# Nanobody designs against chemosensory protein 2

The target is chemosensory protein 2 from Tetrastichinae.

Target sequence: MKVILFVFLAFYAVAAEQLYSDQYDYVDVSKILSDDALREEYYNCYMGTSPCLTADAQYFKEILPEAALTKCVKCTDKQKDNFQKIATWFTKNQPEKWDAYTKKAVEIYNQSQKAPE

Starting nanobody (the binder), numbered sequentially along the chain: QVQLVESGGGLVQPGGSLRLSCAASGFTSDEPVMGWFRQDPGKEREFVAALFEFGDHTAYADSVKGRFTISRDNAKNTLYLQMNNPKPEDTAVYYCARLVVRKTPSSILIKMYWGQGTQVTVSS

Computed backbone of the complex, before any changes:
């Protein structure tokens, strides 16, 4: 990185974006939600009760606590749409699992925000 | 500047009820999550209840589900925790919290704000 590039890169980095990566935005969330076994596999991965077996699941496990708590403020448009589909499906069909995940998200996020004293 | 002030703590009998309040004041523009945590001496702060603006959804710790109710009054900018049928193990300092999201031209700032805490003691 050259000195000139540093100045331009710092300016572009600040302006460029604060959003989550779009690399897995191709994932069909409606298909996951409609498949009972697949939906449960993703849910358990996000709850931390089973390993996340796919790269998209591994990635979304990292960002979902923050995304859920912030109303997807750092999400791409596709991710916002997908999050809305997920939230709507669970609140209608499995509200107790939605409660459990949102509780987990708060716990994970609160833990991640603690700085050493 | 956000300030959170808890009130309503004190001594309560098992099987009774108590309502905690958390009045918010100051500058806030987006508060997608509000909640209650509690802490026993020598333990980590534990989750009690949360209210999510998205979907008008609530979540509860298993130990309080069915006994405690989180709610809000937007006109008074106040969060509540209704504690019904409290048990001695509910004795703790209760803290309210709010997640604040602020978008600037150069970044997205996310910060959790906490109140000072209010003591709840459930006698045996």
């Amino acid at each position: 990185m050259k000195v000139i590039l540093f100045v331009f890169l710092a300016f572009y980095a600040v302006a460029a974006e604060q959003l989550y990566s779009d690399q897995y935005d191709y994932v069909d969330v409606s298909k996951i939600l409609s498949d009972d076994a697949l939906r449960e596999e993703y849910y358990n991965c996000y709850m931390g009760t089973s390993p996340c077996l796919t790269a998209d699941a591994q990635y979304f496990k990292e960002i979902l606590p923050e995304a859920a708590l912030t109303k997807c403020v750092k999400c791409t448009d596709k991710q916002k749409d997908n999050f809305q589909k997920i939230a709507t499906w669970f609140t209608k069909n499995q509200p107790e699992k939605w409660d459990a995940y949102t509780k987990k998200a708060v716990e994970i996020y609160n833990q991640s925000q603690k700085a050493p004293e | 500047q956000v300030q959170l002030v808890e009130s309503g703590g004190g001594l309560v009998q098992p099987g009774g009820s108590l309502r905690l309040s958390c009045a918010a004041s100051g500058f806030t523009s987006d508060e997608p999550v509000m909640g209650w945590f509690r802490q026993d001496p020598g333990k980590e702060r534990e989750f009690v209840a949360a209210l999510f603006e998205f979907g008008d959804h609530t979540a509860y710790a298993d130990s309080v589900k069915g006994r405690f109710t989180i709610s809000r009054d937007n006109a008074k900018n106040t969060l509540y925790l209704q504690m019904n049928n409290p048990k001695p193990e509910d004795t703790a300092v209760y803290y309210c919290a709010r997640l604040v999201v602020r978008k600037t031209p150069s970044s997205i700032l996310i910060k959790m704000y906490w109140g000072q805490g209010t003591q709840v003691t459930v006698s045996s």

All structures and binding effects described here are computed predictions, not measurements.

## 1. E53A and I110R

In the starting binder, which is the first parent, E53 of CDR2 forms a salt bridge with target K71, and I110 of CDR3 packs against target E66, T70 and K74. Predicted binding is greatly diminished by E53A with I110R, and no reliable complex emerges. Losing a charge pair or bringing arginine near K74 could each be responsible. The parent is kept.

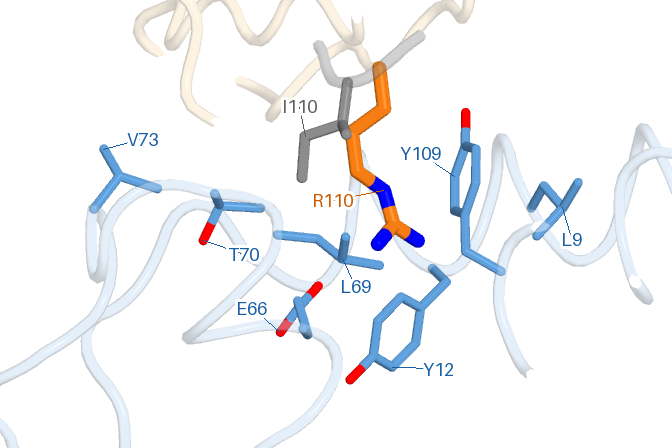
I110R near target E66, L69, T70 and V73, with the old side chain gray, the new one orange and target residues blue. The close-ups each come from a single predicted structure, whose polar contacts are dashed; only those that persist from model to model count as bonds in the text.

## 2. F54I and G55A

Both mutations lie in CDR2, where F54 rests against target K71, F83 and A87 and G55 makes no lasting contact. The modelled comparison favors this design, which becomes the parent. I54 retains only the K71 contact, and A55 gains none, so the contacts do not explain the improvement. Alanine may stiffen the loop, but neither mutation can be credited separately.

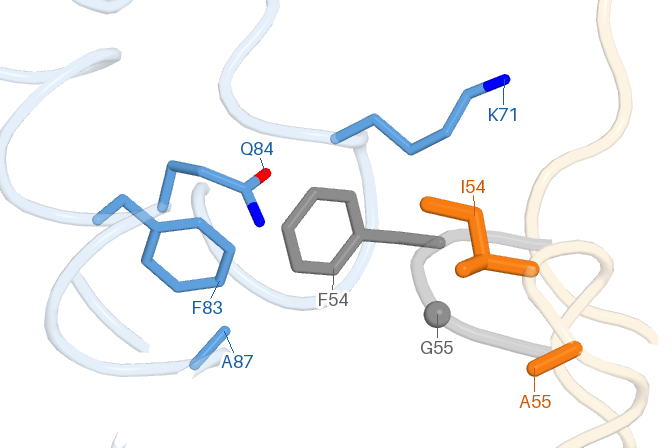
F54I and G55A beside target K71, F83, Q84 and A87.

## 3. D30E and L99D

In the new parent, D30 of CDR1 pairs with target K71, while L99 of CDR3 packs against target L69 and Y109. The double mutant is predicted to be a much weaker binder and has no dependable docking arrangement. D30E conserves the charge, whereas L99D puts a carboxylate against nonpolar surface, making it the likelier cause. Neither is carried forward.

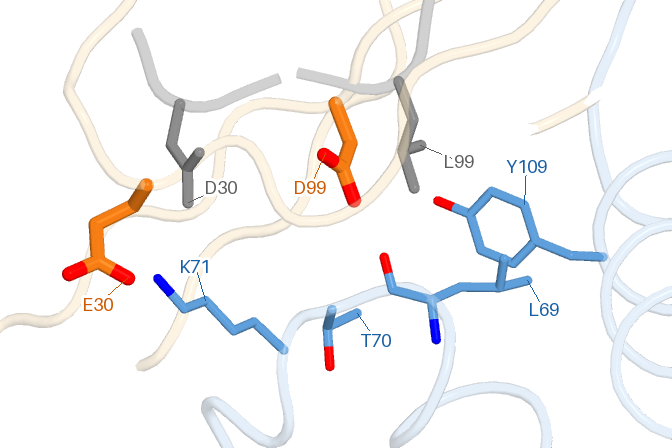
L99D and D30E with target L69, T70, K71 and Y109.

## 4. L99Q and V101E

These CDR3 mutations replace L99, which touches target L69 and Y109, and V101, which touches target T70 and V73. Computed affinity falls far below that of the parent, which stays in place. The binder cannot be positioned with confidence. Both mutations exchange hydrocarbon for polar groups, which probably shed their water here without finding partners to compensate.

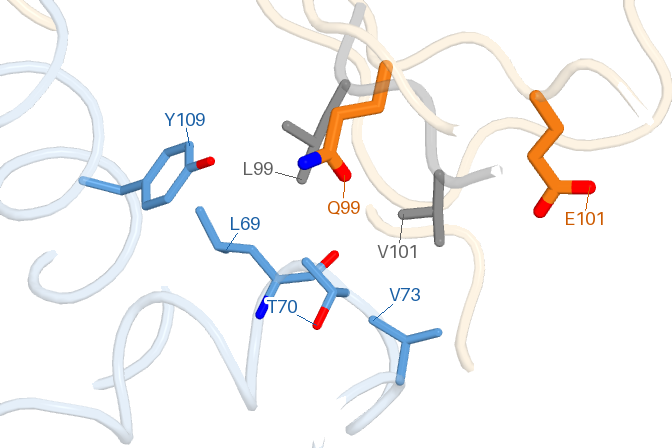
L99Q and V101E, laid onto the parent's pose, near target L69, T70, V73 and Y109.

## 5. H57S and S107D

H57 in CDR2 lies against target D99 and T102 and hydrogen-bonds to the latter; S107 in CDR3 only grazes target Q18. Predicted binding is sharply reduced by the pair, and no credible complex is obtained. Serine is probably too short to replace the packing and hydrogen bond of histidine, although the added charge of S107D may also contribute. Both are discarded.

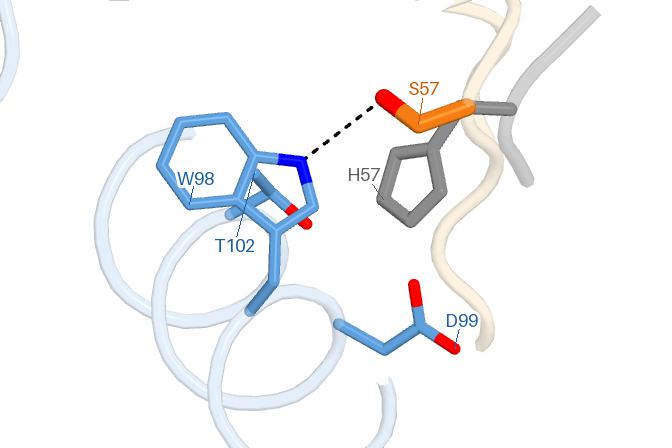
H57S opposite target W98, D99 and T102.

## 6. I54F and R102P

Binder I54 contacts target K71, while R102 in CDR3 has no persistent partner. Restoring the phenylalanine and introducing proline gives a design that compares very poorly with the parent in prediction and is dropped. Its placement on the target is uncertain. Since the starting binder docks with F54, suspicion falls on proline, which may distort CDR3 next to the contact residue V101.

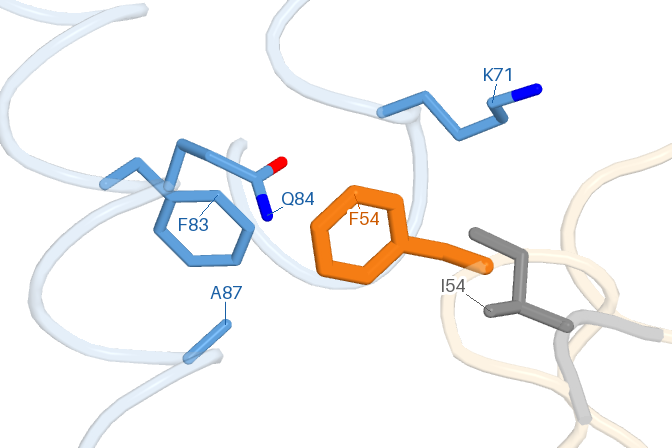
I54F near target K71, F83, Q84 and A87.

## 7. D30E

This design changes only binder D30, the salt-bridge partner of target K71. It is predicted to bind about as well as the parent, which is retained. E30 preserves the bridge, so either acidic side chain appears able to reach the lysine. This tolerance points to L99D as the damaging mutation in design 3.

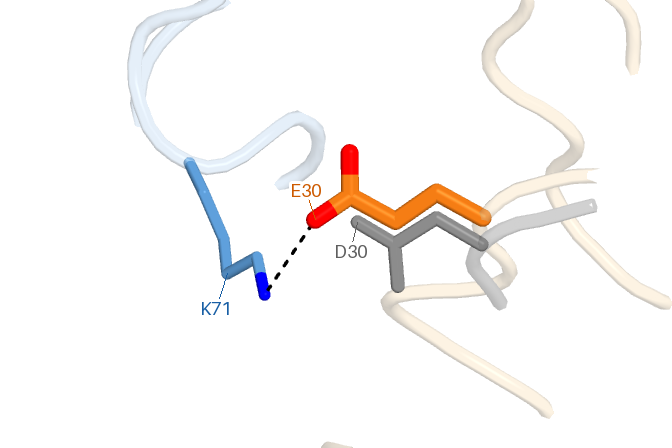
D30E and target K71.

## 8. M34S

Binder M34, in CDR1, makes no sustained contact with the target. With M34S, modelled affinity increases, and the design becomes the parent. Serine makes no contact either, but binder F37 now meets target V106, binder I54 meets target F83, and binder E44 pairs with target K114. The bridge from binder D30 to target K71 disappears. Position 34 usually faces the nanobody core, so a smaller residue may act indirectly by letting the binding surface settle differently.

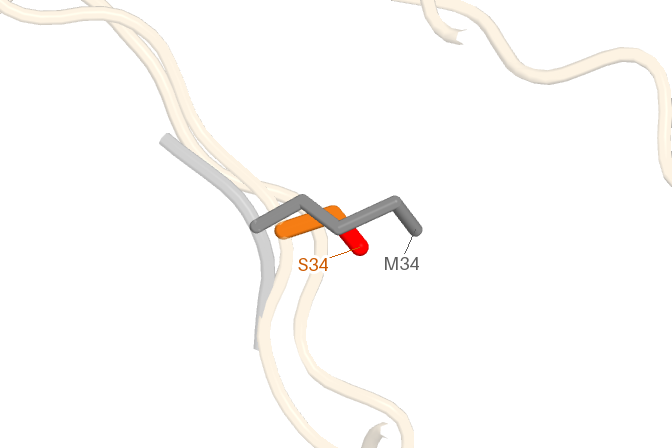
M34S, with no target residue close enough to be drawn.

## 9. V33I and A55V

V33 in CDR1 packs against target L69, and A55 in CDR2 brushes target T91 and W98. Enlarging both greatly diminishes predicted binding, so the parent stands. I33 keeps L69, V55 packs against W98, and the binder framework reaches target P116. However, the salt bridge from binder E44 to target K114 and a hydrogen bond from binder H57 to target D99 are lost. One or both branched side chains may shift the binder at the expense of these polar links.

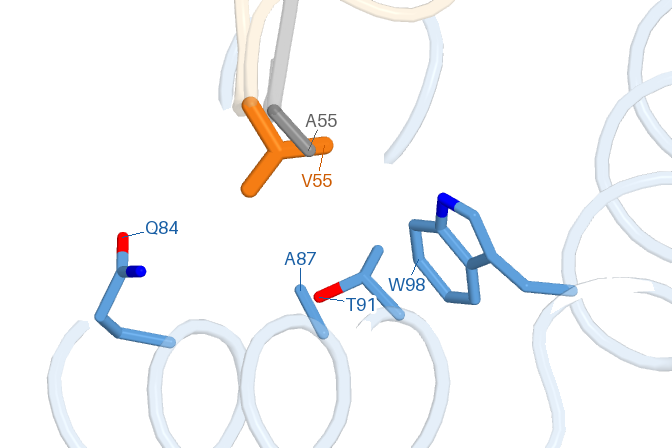
A55V beside target Q84, A87, T91 and W98.

## 10. V33F

Here binder V33, which touches target L69, is replaced by phenylalanine. The computed result is far better than for the parent, and V33F is carried forward. The ring contacts both L69 and V106, plausibly filling a hydrophobic space that valine cannot span. Binder F47, A55 and L99 also gain contacts with target K103, W98 and T70, respectively. Binder P32 and E53 both lose target K71, which suggests that the E53 salt bridge is dispensable in this setting.

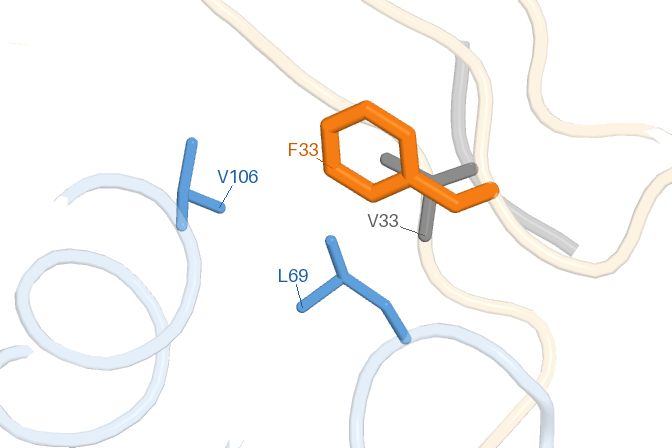
V33F with target L69 and V106.

## 11. P32E and F33Y

In CDR1 of the parent, P32 packs against target L69 and T70, and F33 against target L69 and V106. The double mutant is expected to bind far more weakly and is set aside. Y33 keeps both contacts, but E32 touches only T70. Binder A55 also loses target W98, and binder H57 its hydrogen bond to target D99. The loss of proline, the new charge and a hydroxyl in nonpolar surroundings are all possible causes.

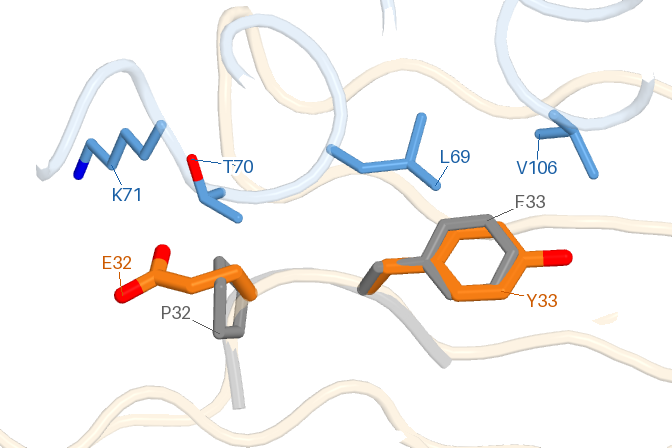
F33Y and P32E near target L69, T70, K71 and V106.

## 12. P32L

Binder P32, lying against target L69 and T70, is exchanged for leucine. Predicted affinity decreases, and the parent is unchanged. L32 contacts T70 but not L69, and binder A55 again separates from target W98. Hydrophobicity alone seems insufficient here; the compact ring or constrained backbone of proline probably matters.

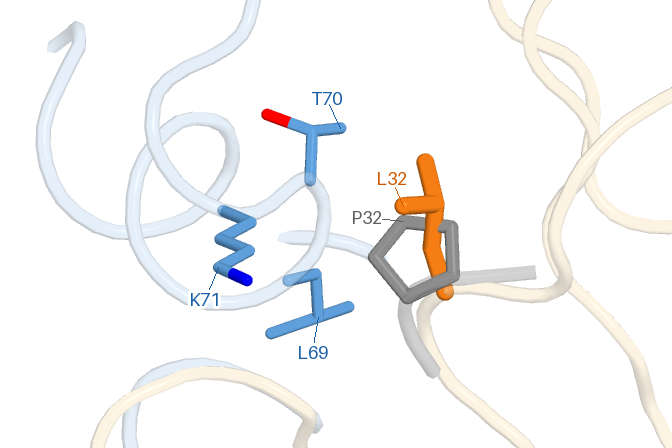
P32L beside target L69, T70 and K71.

## 13. F33G and S107D

This design removes the binder F33 ring from between target L69 and V106 and places a charge at binder S107, at the margin of target Q18. Modelled binding is greatly diminished, and neither mutation is kept. G33 forms a backbone hydrogen bond with L69, but the ring's packing is gone, and binder P32 loses L69. D107 still only skims Q18. The missing ring is the likelier cause, although S107D is not tested alone.

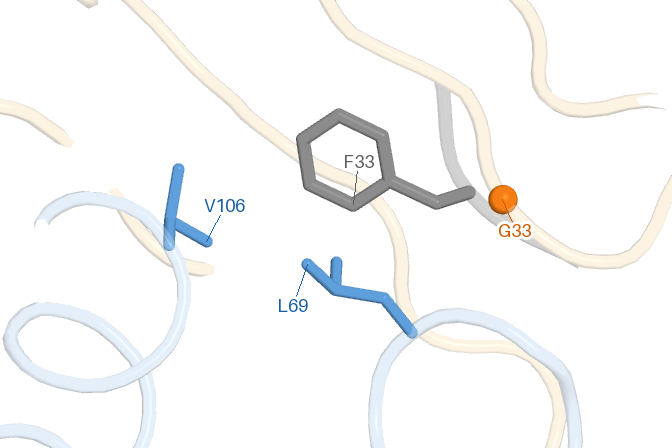
F33G opposite target L69 and V106.

## 14. P32F

Phenylalanine now replaces binder P32 at its contact with target L69 and T70. The prediction is worse than for the parent, which remains. F32 touches only T70. Although binder F33 gains a backbone hydrogen bond to L69, binder I54 loses target K71 and binder I110 loses target V73. As with leucine, a larger side chain apparently cannot reproduce the fit of proline.

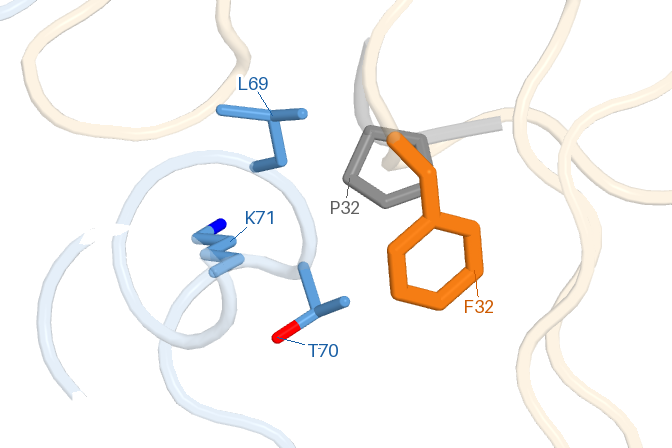
P32F near target L69, T70 and K71.

## 15. I54F and K111R

Binder I54 packs against target K71 and F83, while K111 in CDR3 has no regular contact. This design is a roughly equivalent binder in prediction and does not replace the parent. F54 adds target A87 and W98, while binder A55 loses W98 and R111 finds no partner. Position 54 thus seems to accept either hydrophobic residue, consistent with R102P being the main liability in design 6.

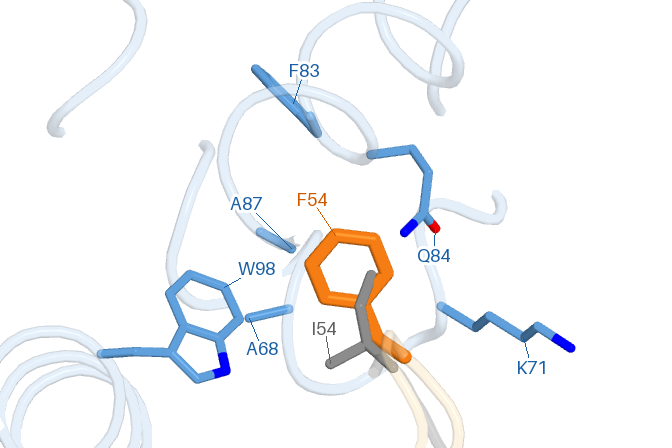
I54F among target K71, F83, A87 and W98.

## 16. I110L

Binder I110, which contacts target E66, T70, V73 and K74, is replaced by its isomer leucine. Computed affinity roughly matches that of the parent, which is kept. L110 holds only E66 and T70, and binder V101 and I108 lose their packing against target T70 and Q18, respectively. A similar nonpolar volume appears adequate despite the sparser contacts.

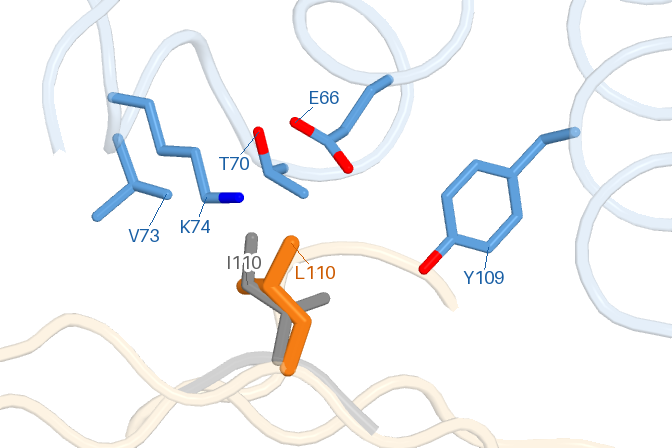
I110L with target E66, T70, V73 and K74.

## 17. F52N

F52 in CDR2 packs against target L69, T102 and V106. Predicted binding is greatly diminished by F52N, and the mutation is rejected. N52 hydrogen-bonds to the backbone of target A68 but loses the ring's packing, while binder H57 loses both its packing and its hydrogen bond with target T102. A polar contact apparently cannot repay the loss of aromatic cover over this patch.

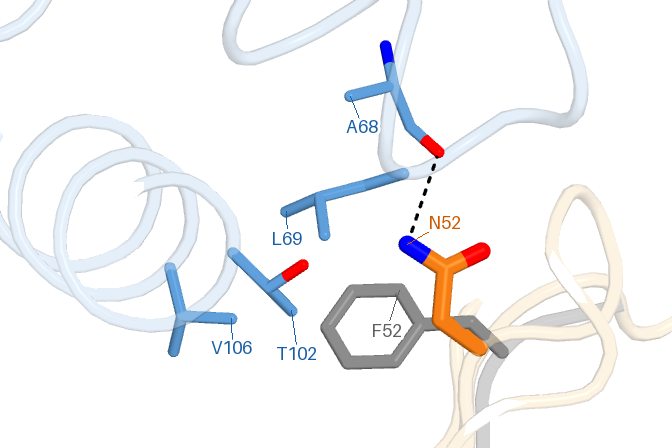
F52N near target A68, L69, T102 and V106.

## The resulting binder

The best design overall is design 10, which carries V33F, M34S, F54I and G55A. It is predicted to bind far better than the starting nanobody, through a confidently modelled interface.

Final sequence: QVQLVESGGGLVQPGGSLRLSCAASGFTSDEPFSGWFRQDPGKEREFVAALFEIADHTAYADSVKGRFTISRDNAKNTLYLQMNNPKPEDTAVYYCARLVVRKTPSSILIKMYWGQGTQVTVSS

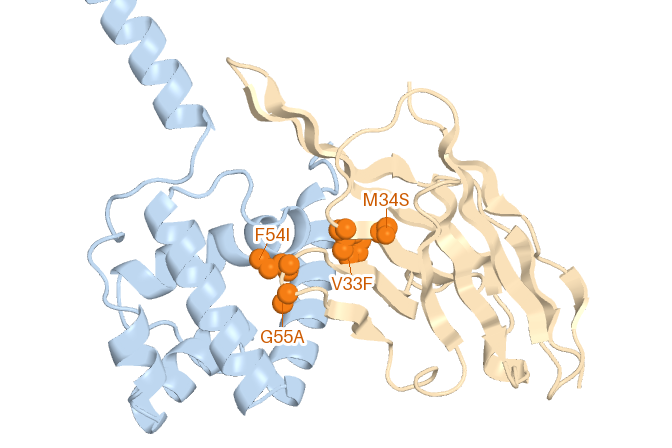
The final complex, with the target pale blue, the binder pale orange and side chains that differ from the start as orange spheres.

## What the target asks of a binder

The predictions chiefly favor hydrophobic cover over target L69 and V106. Phenylalanines at binder positions 33 and 52 provide it, and each is supported by a single mutation. Proline is preferred at binder position 32, where leucine and phenylalanine both lose L69. In CDR3, nonpolar residues are favored at 99 and probably 101, facing target L69, T70, V73 and Y109. Binder position 110 accepts isoleucine or leucine, and position 54 appears to accept isoleucine or phenylalanine.

Polar contacts border this patch. Binder H57 hydrogen-bonds to target D99 and T102, and binder E44, D62 and K65 pair with target K114, K103 and D99, respectively, although none is tested alone. Salt bridges to target K71 appear expendable. Serine is favored over methionine at binder position 34, probably for an indirect reason.

The predictions argue against charged or polar replacements for the binder's hydrophobic contacts, particularly at 52 and 99, and against bulky residues at 32. Proline at 102, serine at 57 and valine at 55 also merit caution, though each appears only alongside another mutation.